Target, a TF-B3 domain-containing protein from Corchorus (possibly a single domain of it): MKLLFTKQLSKTDVEKRLAIPTSSLRAFNLNVDAYSVGFEAEDMKSGRIWQFQCTTRTKGFYSKPIISKGWVQFVKFKQLRVGDRVTFYKSNEHNEAQVPYKVEVERKLKLLGKLVWAKV

Starting binder, a nanobody of 123 residues: QVQLQESGGGLVQAGGSLRLSCAASERTSSFSAMGWFRQAPGREREFLAQIFIYSGNTYYAESVKDRTTISRDNAKNTVYLEMNNLNADDTGIYFCAATKFAGGFRESGYDYWGQGTQVTVSS

Predicted starting complex, target first:
Amino acid sequence: MKLLFTKQLSKTDVEKRLAIPTSSLRAFNLNVDAYSVGFEAEDMKSGRIWQFQCTTRTKGFYSKPIISKGWVQFVKFKQLRVGDRVTFYKSNEHNEAQVPYKVEVERKLKLLGKLVWAKV
Amino acid sequence: QVQLQESGGGLVQAGGSLRLSCAASERTSSFSAMGWFRQAPGREREFLAQIFIYSGNTYYAESVKDRTTISRDNAKNTVYLEMNNLNADDTGIYFCAATKFAGGFRESGYDYWGQGTQVTVSS
């Protein structure tokens, strides 16, 4: 399983859409012929399979890729907050990976005086 | 409340086929995904197939994917399961399930369930 990116959620990420690193565009099969692609991701905690859409737009000389469709619903369902850490993975298993993408969310909690990341 | 009703069960000869229907009490477009599970006596409920309603994308359990088809008819608010080349191991209660949030390959991914329909495969 290959890590695609990890990110702590901003206010805009919680409220509107998830901005993602441009370096992850190849993993979502975005190219010059497609500005938007749908994909499914398994939430590793619940086993639920979410449908997302990765969209890129060009403004001047650079792209600003986002995950928009499905994202706010995912945030609301999991009650995600600013500062939560989201990680996307891509499966390397063709025949076993019924869903090629996985998503994991973690929250910083105080446990015994120490800050730790907990799965949510 | 959401109601799901399976039909098309009964006695089937080994080597034969089944076609099950699941009628929903509201438009299927209100769901994110619908799927089929089955339960043999003394076993846990087993995932068979799922369809994402909007995209039409389908997923199948590996053990049955070569002989199974899930499909939908939007006009009839109905989802179907077809399975060919049946054998005794296919005997069980077949359940339709639906969710308004995401989808899944496990019971926990579905929020609405039908009562189930019995399928019995005879030799």

The site centred on a target strand running from G47 to Q53, with G38 to E40 on another strand, a loop from A97 to P100, and the helical residues Q73 and F77. The nanobody met it with two loops. In CDR2, F52 packed against target E40, I49 and Q51, while N57 and Y59 hydrogen bonded to E40. In CDR3, G103 paired its backbone with that of target I49, and several other residues gathered around target R48.

Residues are numbered sequentially along each chain, with no antibody numbering scheme. All structures and outcomes here came from computational prediction, and none was measured in an experiment. Each candidate was built on, and compared with, the best design so far, called the reference.

The first candidate carried R106K in CDR3 and was level with the reference by the score. The arginine had only grazed target S46 and G47, and the lysine made no lasting contact. Exchanging one long, positive side chain for another at the edge of the interface apparently mattered little, and R106 stayed.

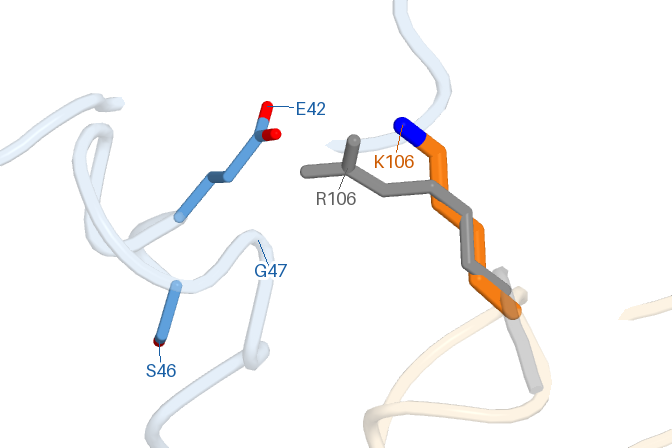
R106K near target E42, S46 and G47, with the old side chain in gray, the new one in orange and target residues in blue. These views use one predicted model apiece and draw its polar contacts as dashes; the discussion ignores those that don't recur across predictions.

Next came I53F and S55T together in CDR2, a pair that proved superior by the score. I53 had made no steady contact, and F53 only brushed target Q51. More happened at position 55: serine had hydrogen bonded to Q51, whereas threonine packed against target G38, E40 and Q51, hydrogen bonded to E40 and made a backbone hydrogen bond with Q51. Binder S32 and Y54 also gained hydrogen bonds to Q51, though T99 lost its bond to target R48. Threonine keeps the hydroxyl and adds a methyl group, which may suit packing against a sheet, but the credit could not be divided. Both substitutions entered the reference.

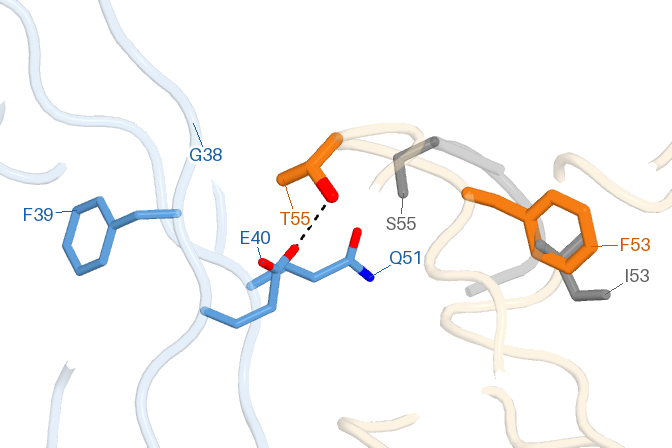
S55T and I53F with target G38, F39, E40 and Q51.

Combining T55H in CDR2 with G103Y in CDR3 gave a far inferior candidate, for which no reliable complex was predicted. T55 had fitted against target G38, E40 and Q51, and G103 had paired with the I49 backbone. A ring at either position could have crowded these close contacts. Neither substitution was kept.

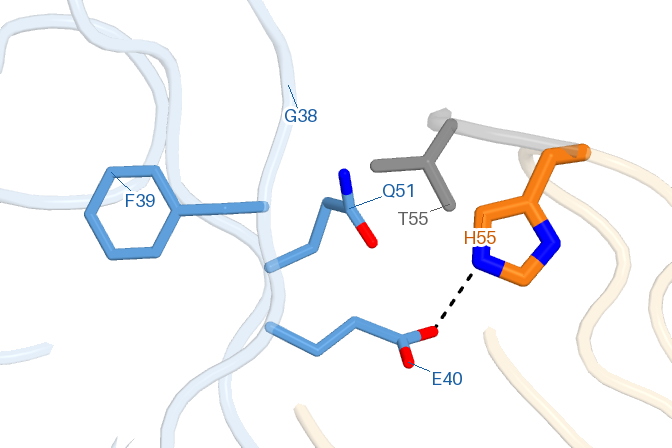
T55H beside target G38, F39, E40 and Q51.

F53M, in CDR2, was inferior by the score. Methionine brushed target Q51 just as phenylalanine had, so direct contacts did not explain the drop. Elsewhere, binder E62 stopped packing against target E96, and S108 lost its backbone hydrogen bond to target R48. The reference retained F53.

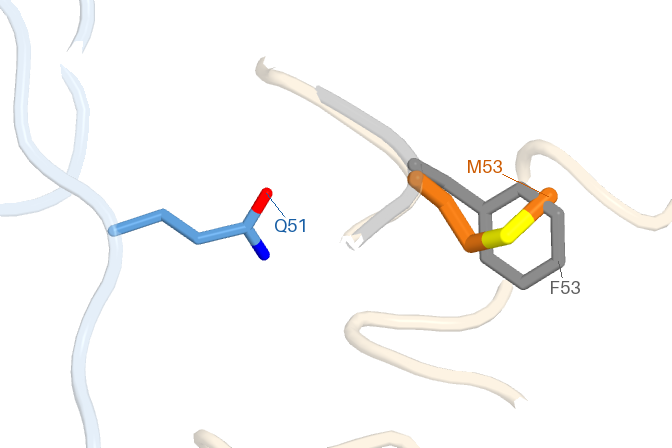
F53M and target Q51.

A candidate with F52P and T55S in CDR2 and G109Y in CDR3 came out far inferior, and the model could not place it with confidence. Binder F52 had covered target E40, I49 and Q51, with T55 packed alongside, while G109 had scarcely reached R48. Proline removes the aromatic ring and constrains the backbone, making it a plausible culprit, although no substitution was isolated. All three were dropped.

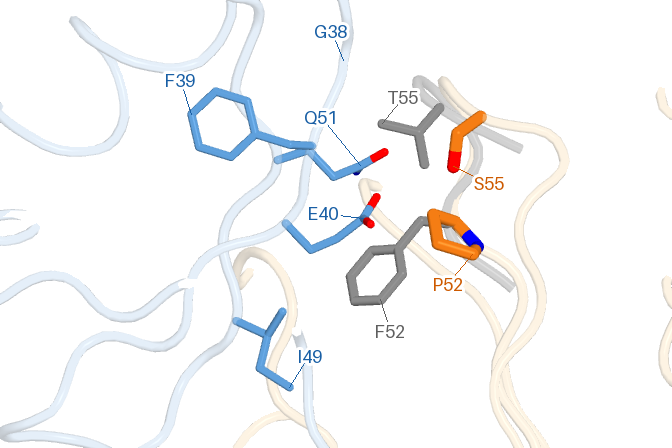
T55S and F52P, with the variant laid onto the earlier design's pose, beside target G38, F39, E40, I49 and Q51.

With F105L in CDR3, the score was essentially unchanged. Leucine preserved the packing against target I49 and added A97, while binder E62 drew away from the like-charged target E96. An aliphatic side chain seemed to cover I49 about as well as the ring did, and the reference remained as it was.

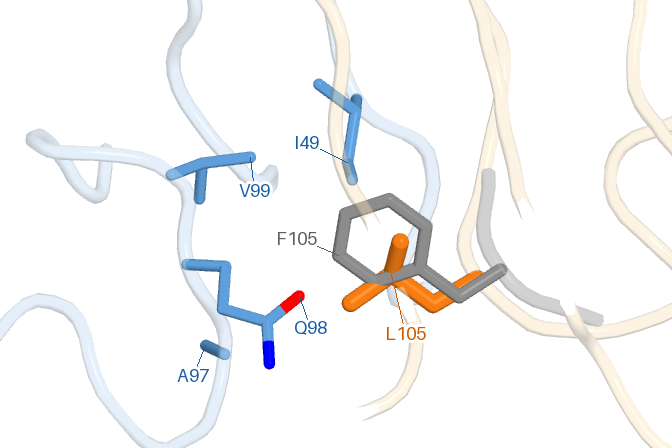
F105L among target I49, A97, Q98 and V99.

S108A, also in CDR3, left the candidate on a par with the reference. Serine had made a backbone hydrogen bond with target R48, but alanine hardly touched that residue, and binder F101 lost its own backbone bond to it. These bonds appeared to be dispensable here. The substitution was not adopted.

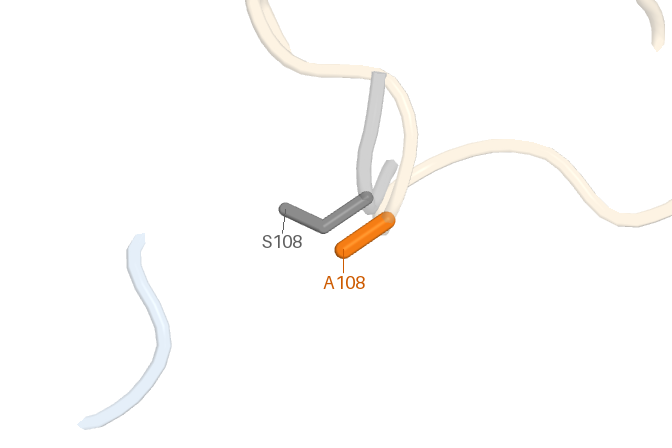
S108A, with no target residue close enough to be drawn.

In CDR2, Y54H made no clear difference to the score. Tyrosine had packed against target Q51, Q53 and K69 and hydrogen bonded to Q53, whereas histidine retained only the backbone hydrogen bond with Q51. Binder T55 also stopped packing against Q51. The tyrosine's many contacts may have been worth less than they looked, perhaps because they involved flexible, polar side chains. Y54 remained in place.

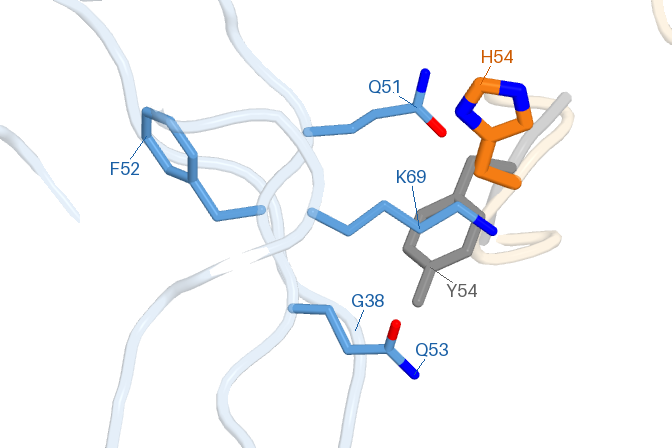
Y54H with target G38, Q51, F52, Q53 and K69.

The CDR3 substitution F105Y was superior by the score. The ring still packed against target I49, and the tyrosine now hydrogen bonded to the backbone of target V99. Binder Y54 gained packing against target G38, although T55 lost its packing and backbone bond with Q51. Since leucine had matched phenylalanine here, the likely advantage was the hydroxyl, which tied the binder to the target loop without giving up hydrophobic contact. This candidate became the reference.

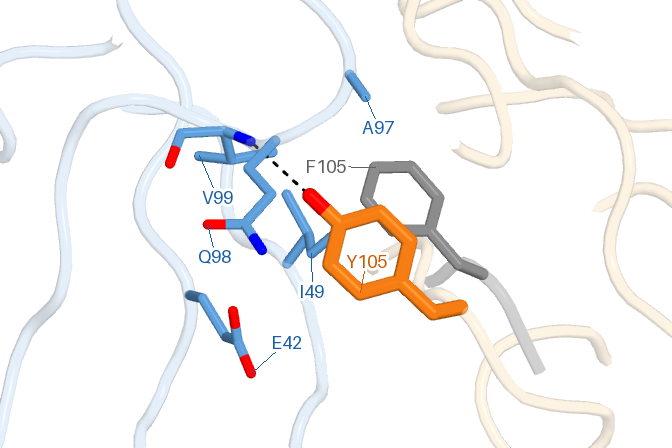
F105Y beside target E42, I49, A97, Q98 and V99.

G103W, in the middle of CDR3, was far inferior to that reference. Glycine's backbone pairing with target I49 disappeared, and the tryptophan lay against R48 instead. The rest of the interface shifted too: binder A102 lost target W50, Y54 lost G38 and Q53, and new packing appeared at target F39, A97 and V99. Glycine probably let the two backbones approach in a way that a bulky side chain prevented. G103 was retained.

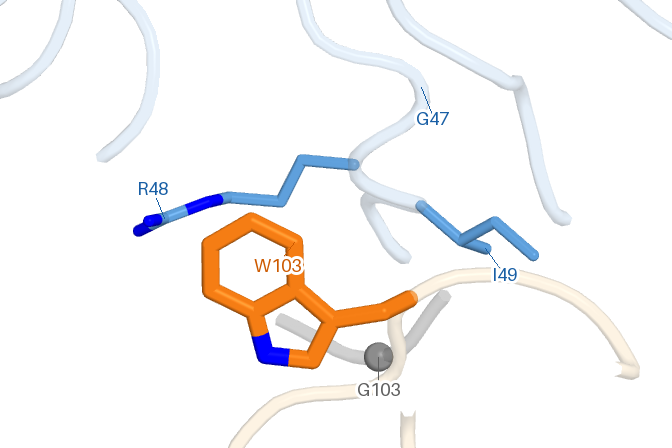
G103W against target G47, R48 and I49.

Pairing S32Y in CDR1 with A102Y in CDR3 produced a far inferior score and no trustworthy binding pose. In the reference, S32 only skimmed target Q51, and A102 packed against W50. Both were small residues next to the central strand, where a tyrosine may not have fitted, though either one could have been responsible. The pair was discarded.

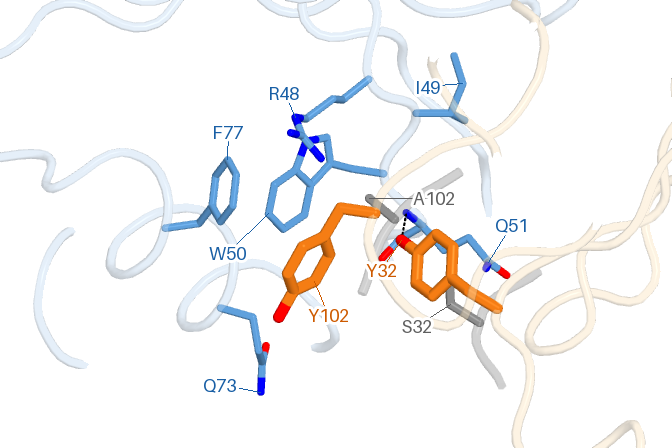
A102Y and S32Y with target R48, I49, W50, Q51, Q73 and F77.

The candidate bearing F101L in CDR3 was superior by the score. By this stage the phenylalanine packed only against target W50, while leucine reached both W50 and F77. The smaller, branched side chain seemed to fit these aromatic residues better than another flat ring did. L101 was carried forward.

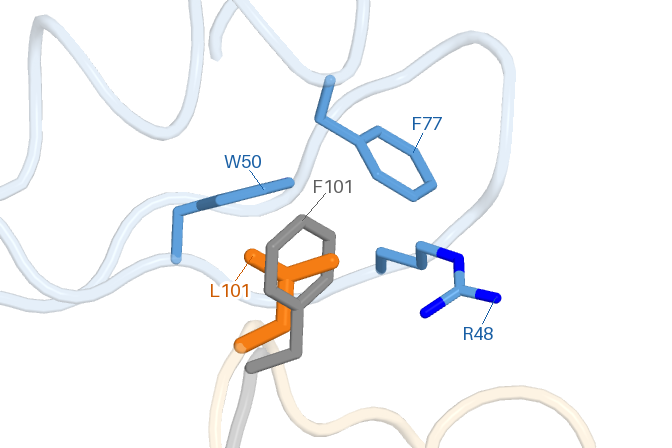
F101L next to target R48, W50 and F77.

Y59K, at the CDR2 side of the interface, was far inferior, and the prediction no longer settled on a convincing complex. Tyrosine had hydrogen bonded to target E40 and packed against E40, Q98, V99 and P100. Lysine might seem a natural partner for a glutamate, but its charge apparently could not replace a rigid ring that bridged strand and loop. Y59 stayed.

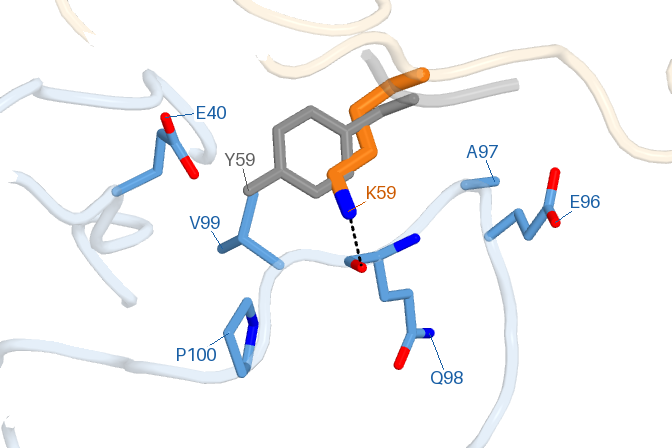
Y59K facing target E40 and the stretch from E96 to P100.

Three CDR3 substitutions, A102G, S108E and G109F, together made a candidate superior to the reference. G102 gave up alanine's packing against target W50 and only lightly touched R48 and I49. E108 lost serine's backbone bond to R48 and found no steady partner. F109, however, spread over target S46, G47 and R48, where glycine had hardly made contact. Binder L101 also gained a backbone bond with R48 and packing against Q73, and S32 regained a hydrogen bond to Q51, while Y54 left G38. The new ring was a plausible contributor, but this comparison could not separate the three, and all were kept.

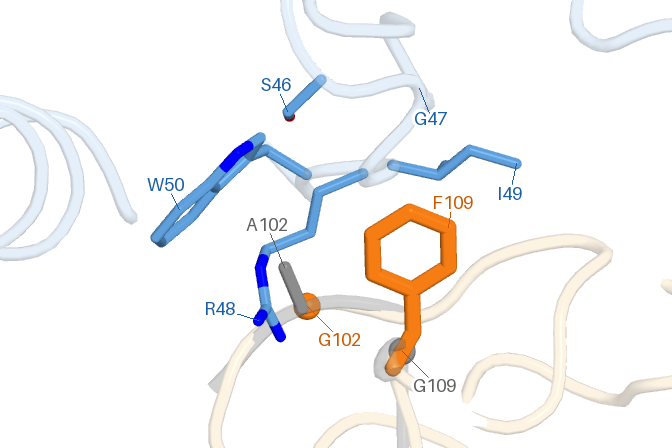
A102G and G109F along target S46, G47, R48, I49 and W50.

F109A, made on that new CDR3, was inferior by the score. Alanine lost the packing across target S46, G47 and R48, leaving only a faint contact with R48. This isolated position 109 and suggested that the ring was useful, probably because it covered backbone left open by target G47 and the nonpolar stem of R48. F109 was kept.

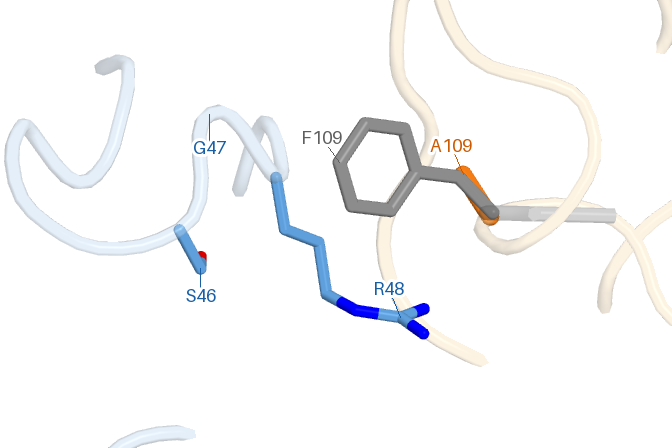
F109A beside target S46, G47 and R48.

The best design overall therefore carried I53F, S55T, F101L, A102G, F105Y, S108E and G109F. It was far superior to the starting nanobody by the score, and its interface was predicted with confidence.

Final sequence: QVQLQESGGGLVQAGGSLRLSCAASERTSSFSAMGWFRQAPGREREFLAQIFFYTGNTYYAESVKDRTTISRDNAKNTVYLEMNNLNADDTGIYFCAATKLGGGYREEFYDYWGQGTQVTVSS

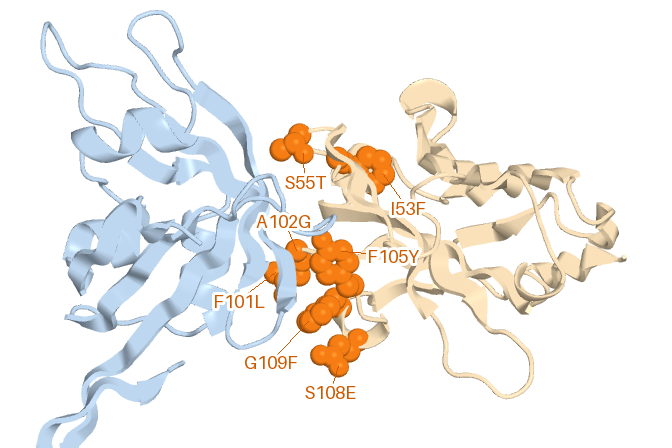
The whole final complex, with the target in pale blue, the binder in pale orange and side chains that differ from the start as orange spheres.

For this target, the predictions favored a binder that lay close along the central strand and gripped the surfaces on either side. In CDR3, that meant glycine at 103 to pair with the target I49 backbone, leucine at 101 against W50 and F77, tyrosine at 105 to cover I49 and reach the V99 backbone, and phenylalanine at 109 over S46 to R48.

In CDR2, they favored tyrosine at 59 to link target E40 with the Q98 to P100 loop. F52, T55 and N57 completed the modelled contacts around E40 and Q51, though none was tested alone, and phenylalanine was preferred to methionine at 53 for unclear reasons. Positions 54, 106 and 108 tolerated the single substitutions tried.

The predictions argued most clearly against bulk at 103 and against trading the ring for lysine at 59 or alanine at 109. Proline at 52 and large rings at 32, 55 or 102 also deserved caution, although each was tried only in combination with other substitutions.